Designing a minibinder against SecB

SecB is a bacterial chaperone that keeps proteins unfolded on their way to export, and the version used here came from Yersiniaceae. The site combined an exposed β-strand with the helices beside it. An 83-residue minibinder paired its own strand with the target's and laid its second helix alongside.

Target sequence: MEYSIANIWVDKVNLERTEEKTNNKNQYELKIDCSLDYNSADKQSVRFVMDFSLHSNAKFKLSAIHYTIIKFSEQLTGDEAEAEMVRINAPSLLYPYIRAFCTNLLSSAGFSSEHLPLVFFDKK

Starting binder: DDDDDDDLNEIIQRILLFSIELEYDPNKPPALKFIEGTPYSAYDDDDDDDDEEAKKRRKIIKEARKTFAEYFLEILQELAKNN

The predicted pose of the binder on its target:
């Protein structure tokens, strides 16, 4: 079935500078929860939720929740909504927006872009 | 008309698709933890959902979740190389 991206926004953004007493400044920790929100009052829309944190022990701790509304051409049950989000590969489709957000935020906050390289997706 | 009642008109059910924890250290192999979420079909009492279509759907979900985890691992490895 056909779909479109209706809305994208970010909430609960937190960025802190960190400085750990450690000799290994190149350690990174990434945690990501990818979830689906189904609203029985609007069965043609599904909300993709990416709740993430990126921690560099010597540099920063960043967390945020990235929301995306996807509209479908037909009404969906909860099972069908999950199947459709998997079929379109929503995490891979939406990751570039999250990465662009992180890159722009860290750069604007004075972190070097050389520590967060741009990675291009090969998948369409 | 009570302001607290507007939350009762929106029924939002959140299902975890997967969770990824990646620890990257250039001096050791990356540590990846991948946790599959519970699918909607696990909350349904209808046995007909265990047919061939349901199996195909679960396989597609599993492959997509694995691909996403491998993709994030590549990103973390590139971050480490630029230091």
């Amino acid at each position: 079935m056909e779909y479109s991206i209706a809305n994208i926004w970010v909430d609960k953004v937190n960025l802190e500078r960190t400085e750990e007493k450690t000799n290994n400044k190149n350690q990174y920790e990434l945690k990501i929860d990818c979830s689906l929100d189904y609203n029985s009052a609007d069965k043609q829309s599904v909300r993709f939720v990416m709740d993430f944190s990126l921690h560099s022990n010597a540099k920063f701790k960043l967390s945020a929740i990235h929301y995306t509304i996807i509209k479908f051409s037909e009404q969906l049950t909860g099972d069908e909504a999950e199947a459709e989000m998997v079929r379109i590969n929503a995490p891979s489709l939406l990751y570039p927006y999250i990465r662009a957000f992180c890159t722009n935020l860290l750069s604007s906050a004075g972190f070097s872009s050389e520590h967060l390289p741009l990675v291009f997706f090969d998948k369409k | 008309d009570d302001d607290d009642d507007d939350d009762l008109n929106e029924i939002i059910q959140r299902i975890l698709l997967f969770s990824i924890e990646l620890e990257y250290d250039p001096n050791k192999p990356p540590a990846l933890k991948f946790i599959e979420g519970t699918p909607y079909s696990a909350y349904d009492d209808d046995d007909d959902d265990d047919d061939e279509e349901a199996k195909k759907r679960r396989k597609i979900i599993k492959e997509a979740r694995k691909t996403f985890a491998e993709y994030f691992l590549e990103i973390l490895q590139e971050l480490a190389k630029n230091n």

All structures were predicted, and every effect on binding was judged from those models rather than measured. Each design added mutations to the template, the best binder so far.

The first design combined R14K and A80M. Binder R14 lay against target S35 and V49 and formed a salt bridge with D37, while helical A80 grazed target Y28. Predicted binding was reduced. Lysine kept the bridge but lost V49, and methionine reached target N26 and Y28; either mutation could have been responsible.

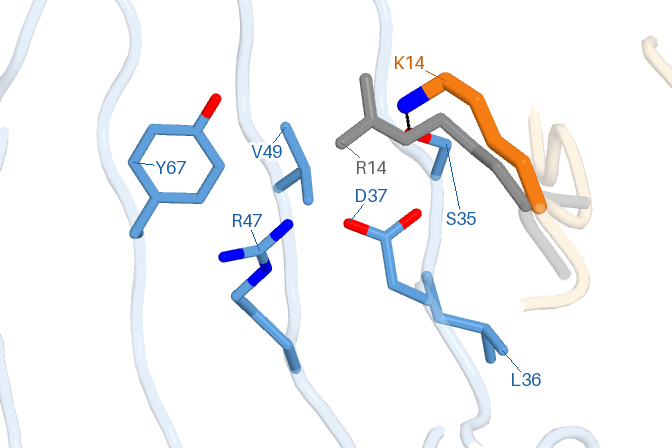
R14K near target S35, D37 and V49, with the old side chain gray, the new one orange and target residues blue. The close-ups each come from a single predicted structure, whose polar contacts are dashed; the discussion ignores those that don't recur across predictions.

F18A changed a strand residue whose ring rested against target C34 and P91. It was predicted to weaken binding. The backbone hydrogen bond to C34 survived but the side-chain packing vanished, suggesting that strand pairing needed nonpolar support here.

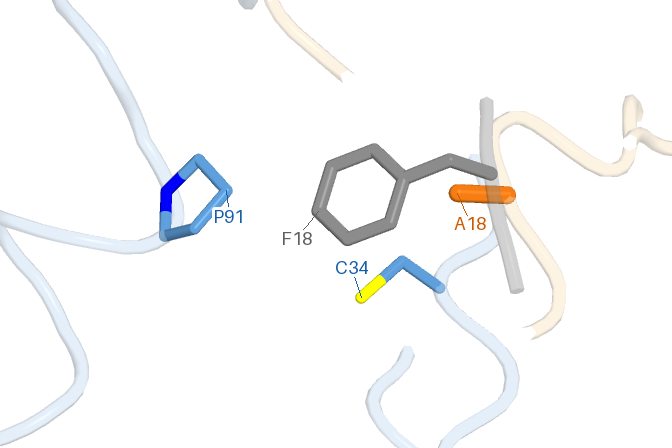
F18A beside target C34 and P91.

On the second helix, F72W replaced a ring touching target L30, I32 and Y95. The design was predicted to bind more tightly and became the template. Tryptophan kept those neighbors and added target L116, probably filling the hydrophobic groove more completely.

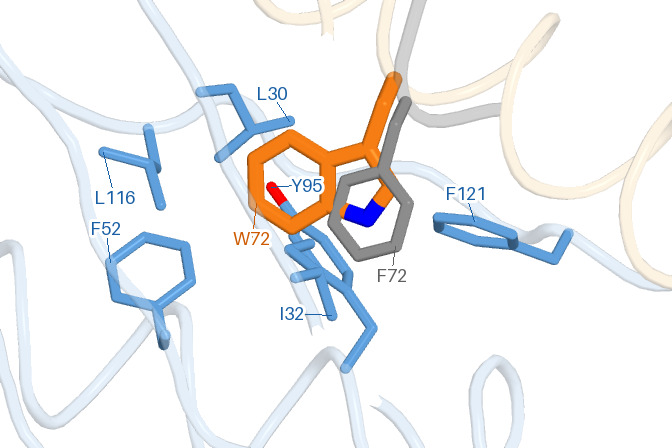
F72W among target L30, I32, Y95 and L116.

Y71Q and I75F came together on the same helix, where Y71 touched target F121 and I75 touched target Y95, P117 and V119. The pair brought a predicted gain and was carried forward. Glutamine hydrogen-bonded to target S92, and phenylalanine settled against target R99 and C102. Both may have suited the target's helix better, though neither was tested alone.

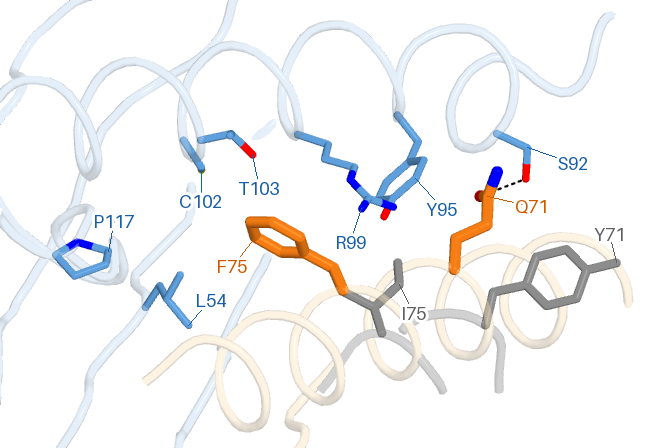
Y71Q and I75F near target S92, Y95, R99 and C102.

E78P altered a helix residue that only brushed target R99. Predicted binding weakened. Proline made no lasting contact, the binder shifted, and its F18 and L22 lost packing. Proline lacks the backbone NH that a helix uses, so distortion was a plausible cause.

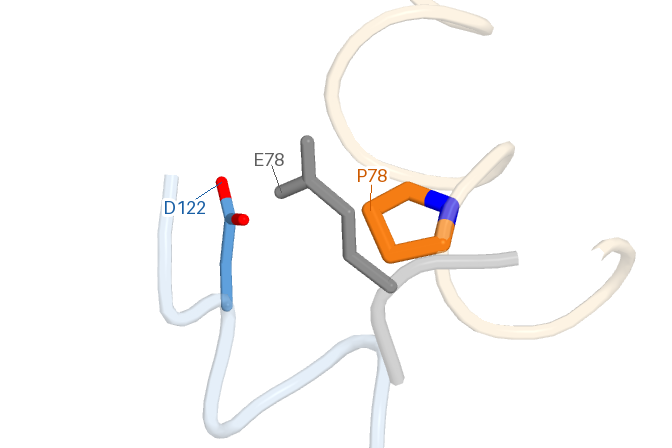
E78P near target D122, with the old binder laid onto the new pose.

Another design paired E78G, at that same lightly engaged position, with I20E, at a strand residue lying against target I32. The predicted loss was large, and the model could not place the binder reliably. A charge facing nonpolar I32 could have been costly, as could a flexible glycine in the helix.

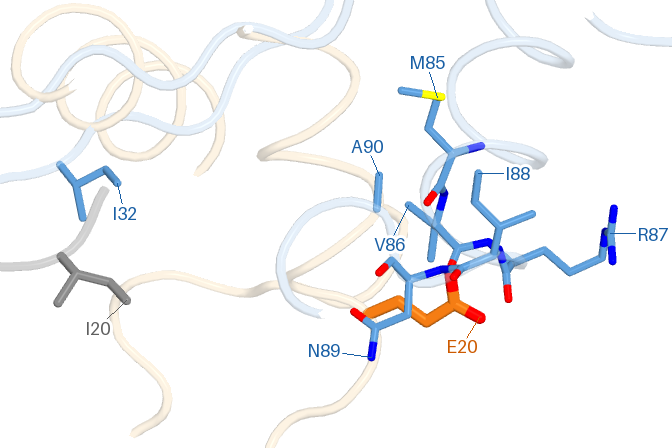
I20E with target I32 and V86, the variant laid onto the template's pose.

F18L and E23G both changed the strand, where F18 contacted target C34 and P91 and E23 sat near the like-charged target E29. They were predicted to impair binding severely. No dependable pose emerged. Losing the ring or loosening the strand with glycine may have outweighed any relief of repulsion.

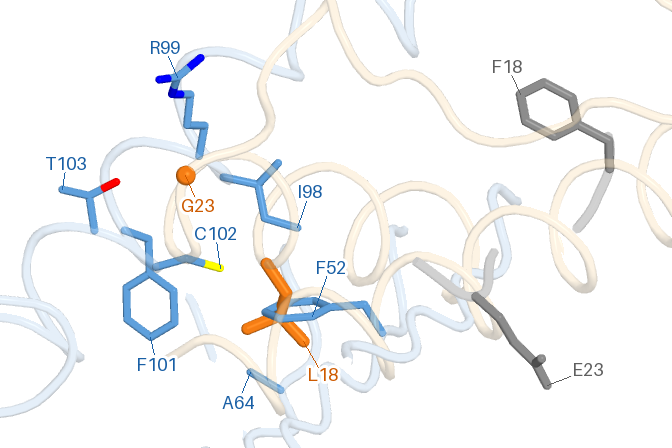
F18L and E23G with target F52, I98, R99 and C102, the variant laid onto the template's pose.

Next came Y40R and A80L. Y40, on the binder's first helix, touched target G78, D79 and E82, while A80 met target Y28. This design was predicted to bind more weakly. Arginine formed a salt bridge with D79 but gave up E82, and leucine stayed against Y28. The new charge pair perhaps did not repay the lost aromatic packing.

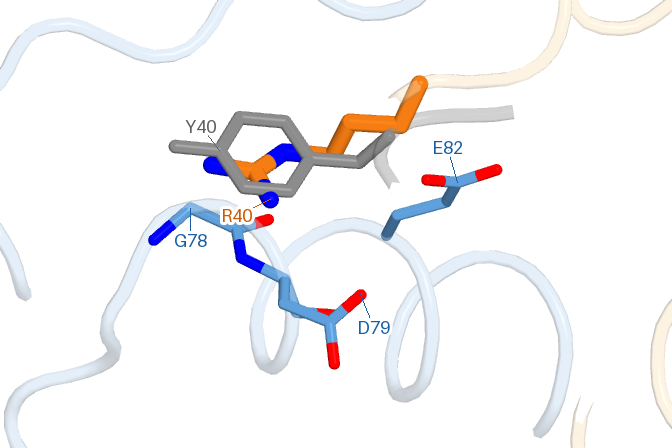
Y40R beside target G78, D79 and E82.

L22R and F75W replaced a strand leucine against target L30 and a helix ring against target R99 and C102. Predicted binding fell sharply, and the binder's placement became uncertain. Arginine may have brought charge into a nonpolar region, or tryptophan may have been too bulky.

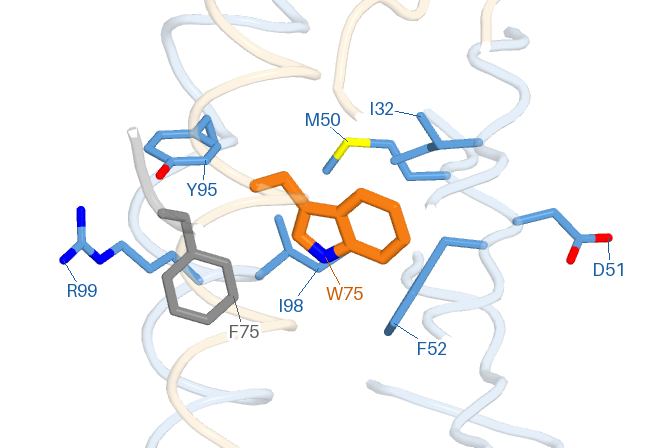
F75W near target Y95, I98 and R99, the variant laid onto the template's pose.

L16A and E21R changed strand residues touching target D33 and K31, respectively. The result was a predicted loss. Arginine made a salt bridge with target E29, but alanine had little contact, and the pose shifted, separating binder F18 from target P91. That lost packing may have mattered more than the bridge.

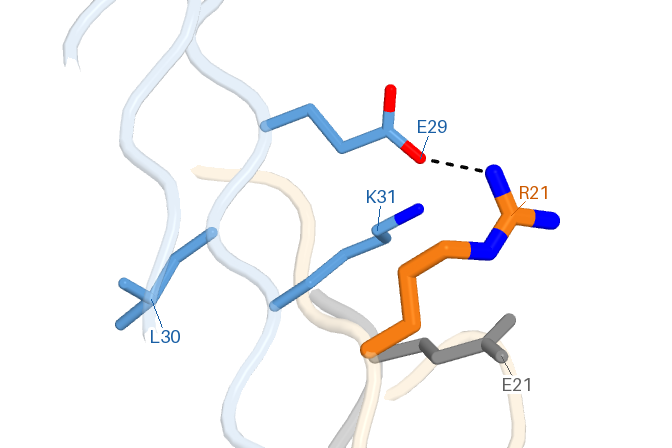
E21R beside target E29, L30 and K31.

I12T, near the start of the strand, replaced a side chain lying across target D37 and N39. Predicted binding was reduced. Threonine retained only D37, suggesting that isoleucine's extra reach helped even beside polar residues.

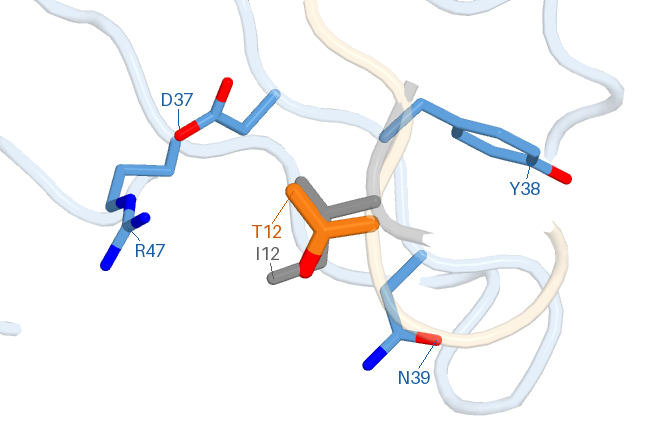
I12T near target D37 and N39.

S19T and N83Q each added a carbon. Binder S19 hydrogen-bonded to target D33, and the terminal N83 rested against target K59. Together they were predicted to weaken binding. Threonine kept the hydrogen bond and added target K31, while glutamine only skimmed K59. These small changes offered no clear explanation.

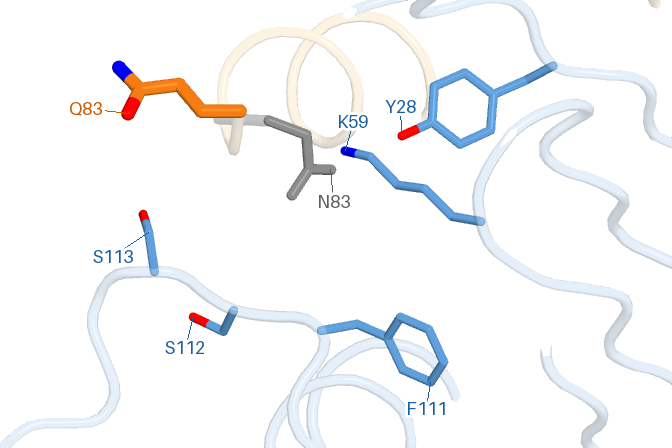
N83Q near target K59 and S113.

Q71R and F75Y revisited the helix, where Q71 hydrogen-bonded to target S92 and F75 contacted target R99 and C102. They were predicted to impair binding. Tyrosine added hydrogen bonding to target T103, but arginine lost S92. That loss, or the cost of burying a hydroxyl, could have been the reason.

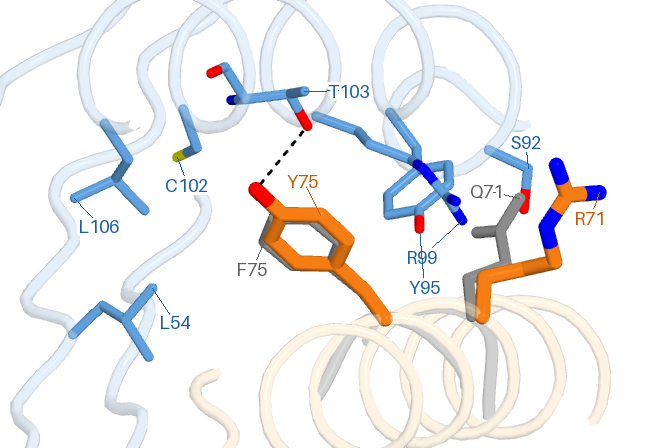
Q71R and F75Y near target S92, R99, C102 and T103.

L22V was combined with A64I. Binder L22 leaned on target L30, while helical A64 hardly reached target N89 and S92. Predicted binding improved, making this the new template. Valine kept the backbone hydrogen bond to L30 without the side-chain contact, and isoleucine met target V86, N89 and P91. Filling that space was a plausible benefit, though the mutations were not separated.

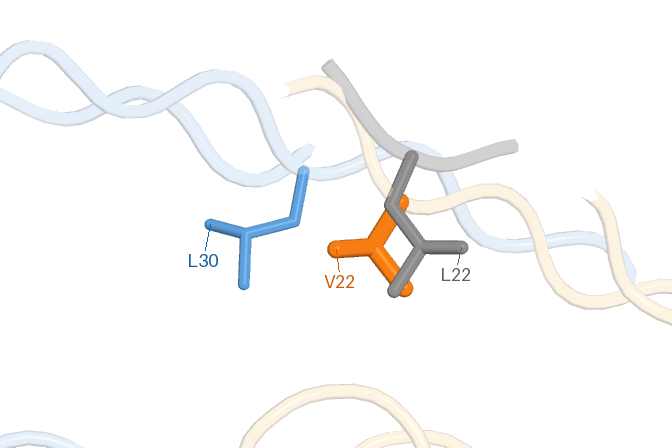
L22V beside target L30.

I15L and F18A changed a strand residue backbone-bonded to target L36 and the ring against target C34 and P91. A large predicted loss followed. Leucine reached target E82, but the ring's packing disappeared, as did binder R57's salt bridge with target D79. F18A had already been unfavorable alone, so it probably contributed.

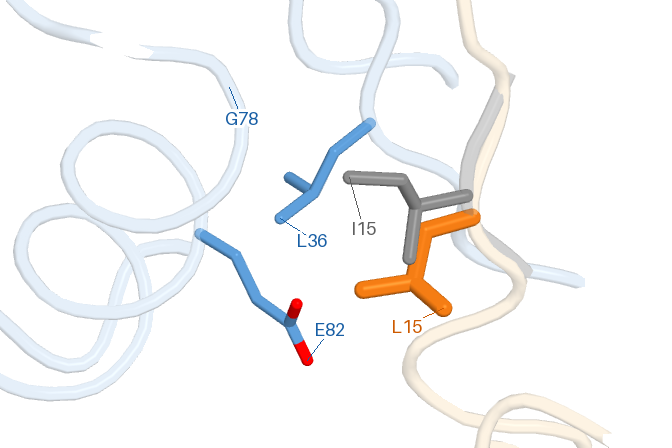
I15L near target L36, G78 and E82.

I64L and F68Q altered the helix face. I64 touched target V86, N89 and P91, and F68 nestled among target I32, C34, M50, P91 and Y95. The design was predicted to bind far more weakly. Leucine now met target A83 and V86, and glutamine only V86. Removing the ring from its hydrophobic pocket was a likely cause, though leucine's shape may also have mattered.

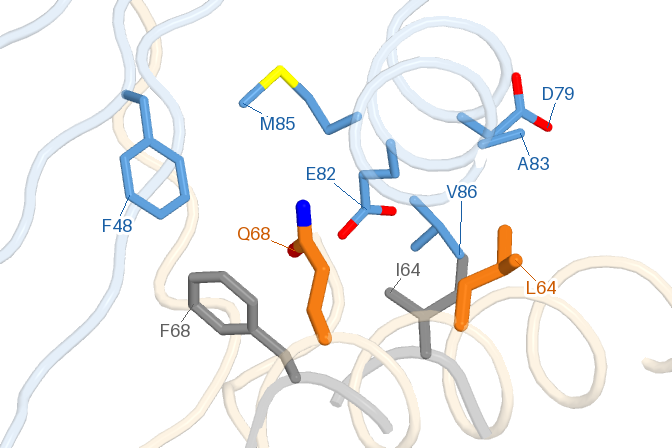
I64L and F68Q near target A83 and V86, with the old binder laid onto the new pose.

L17P and L76F replaced a strand residue backbone-bonded to target C34 and touching L36, and a helix residue against target Y28. Predicted binding was greatly reduced. Phenylalanine added target L30 and L54, but proline lost steady contact and the nearby strand pairing rearranged. Proline's inability to donate a backbone hydrogen bond probably disrupted the sheet.

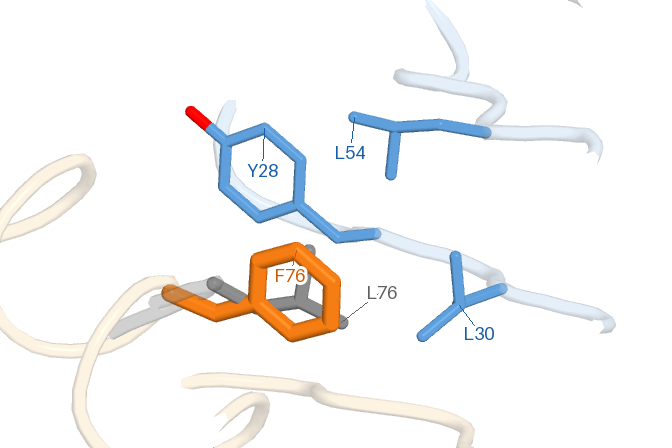
L76F among target Y28, L30 and L54.

The best design overall carried L22V, A64I, Y71Q, F72W and I75F. It had a confidently modelled interface and was predicted to bind far more tightly than the starting binder.

Final binder: DDDDDDDLNEIIQRILLFSIEVEYDPNKPPALKFIEGTPYSAYDDDDDDDDEEAKKRRKIIKEIRKTFAEQWLEFLQELAKNN

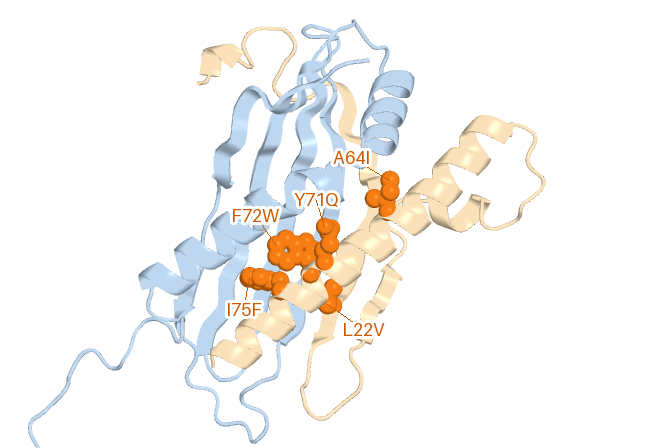
The final complex, with the target pale blue, the binder pale orange and side chains that differ from the start as orange spheres.

Against SecB, the predictions favor an unbroken strand, binder residues 13 to 24, paired with target Y28 through Y38. They favor isoleucine at binder position 12 and phenylalanine at 18, with nonpolar residues at 20 and 22. On the helix, the best model used I64 against target V86 and P91, F68 and W72 in the hydrophobic groove around target I32 and Y95, and F75 against target C102. Binder Q71 supplied a hydrogen bond to target S92, while binder R14 and R57 met the target's acidic D37, D79 and E82. The clearest single-mutation evidence supported I12, F18 and W72.

The predictions argue against proline in the strand or second helix and against trimming the aromatic anchors. More tentatively, since these came in pairs, they disfavor glycine in either element and charges facing nonpolar surfaces. New salt bridges and hydrogen bonds did not improve predicted binding in designs that gave up established packing for them, except where Q71 and F75 together found a new fit along the target's helix.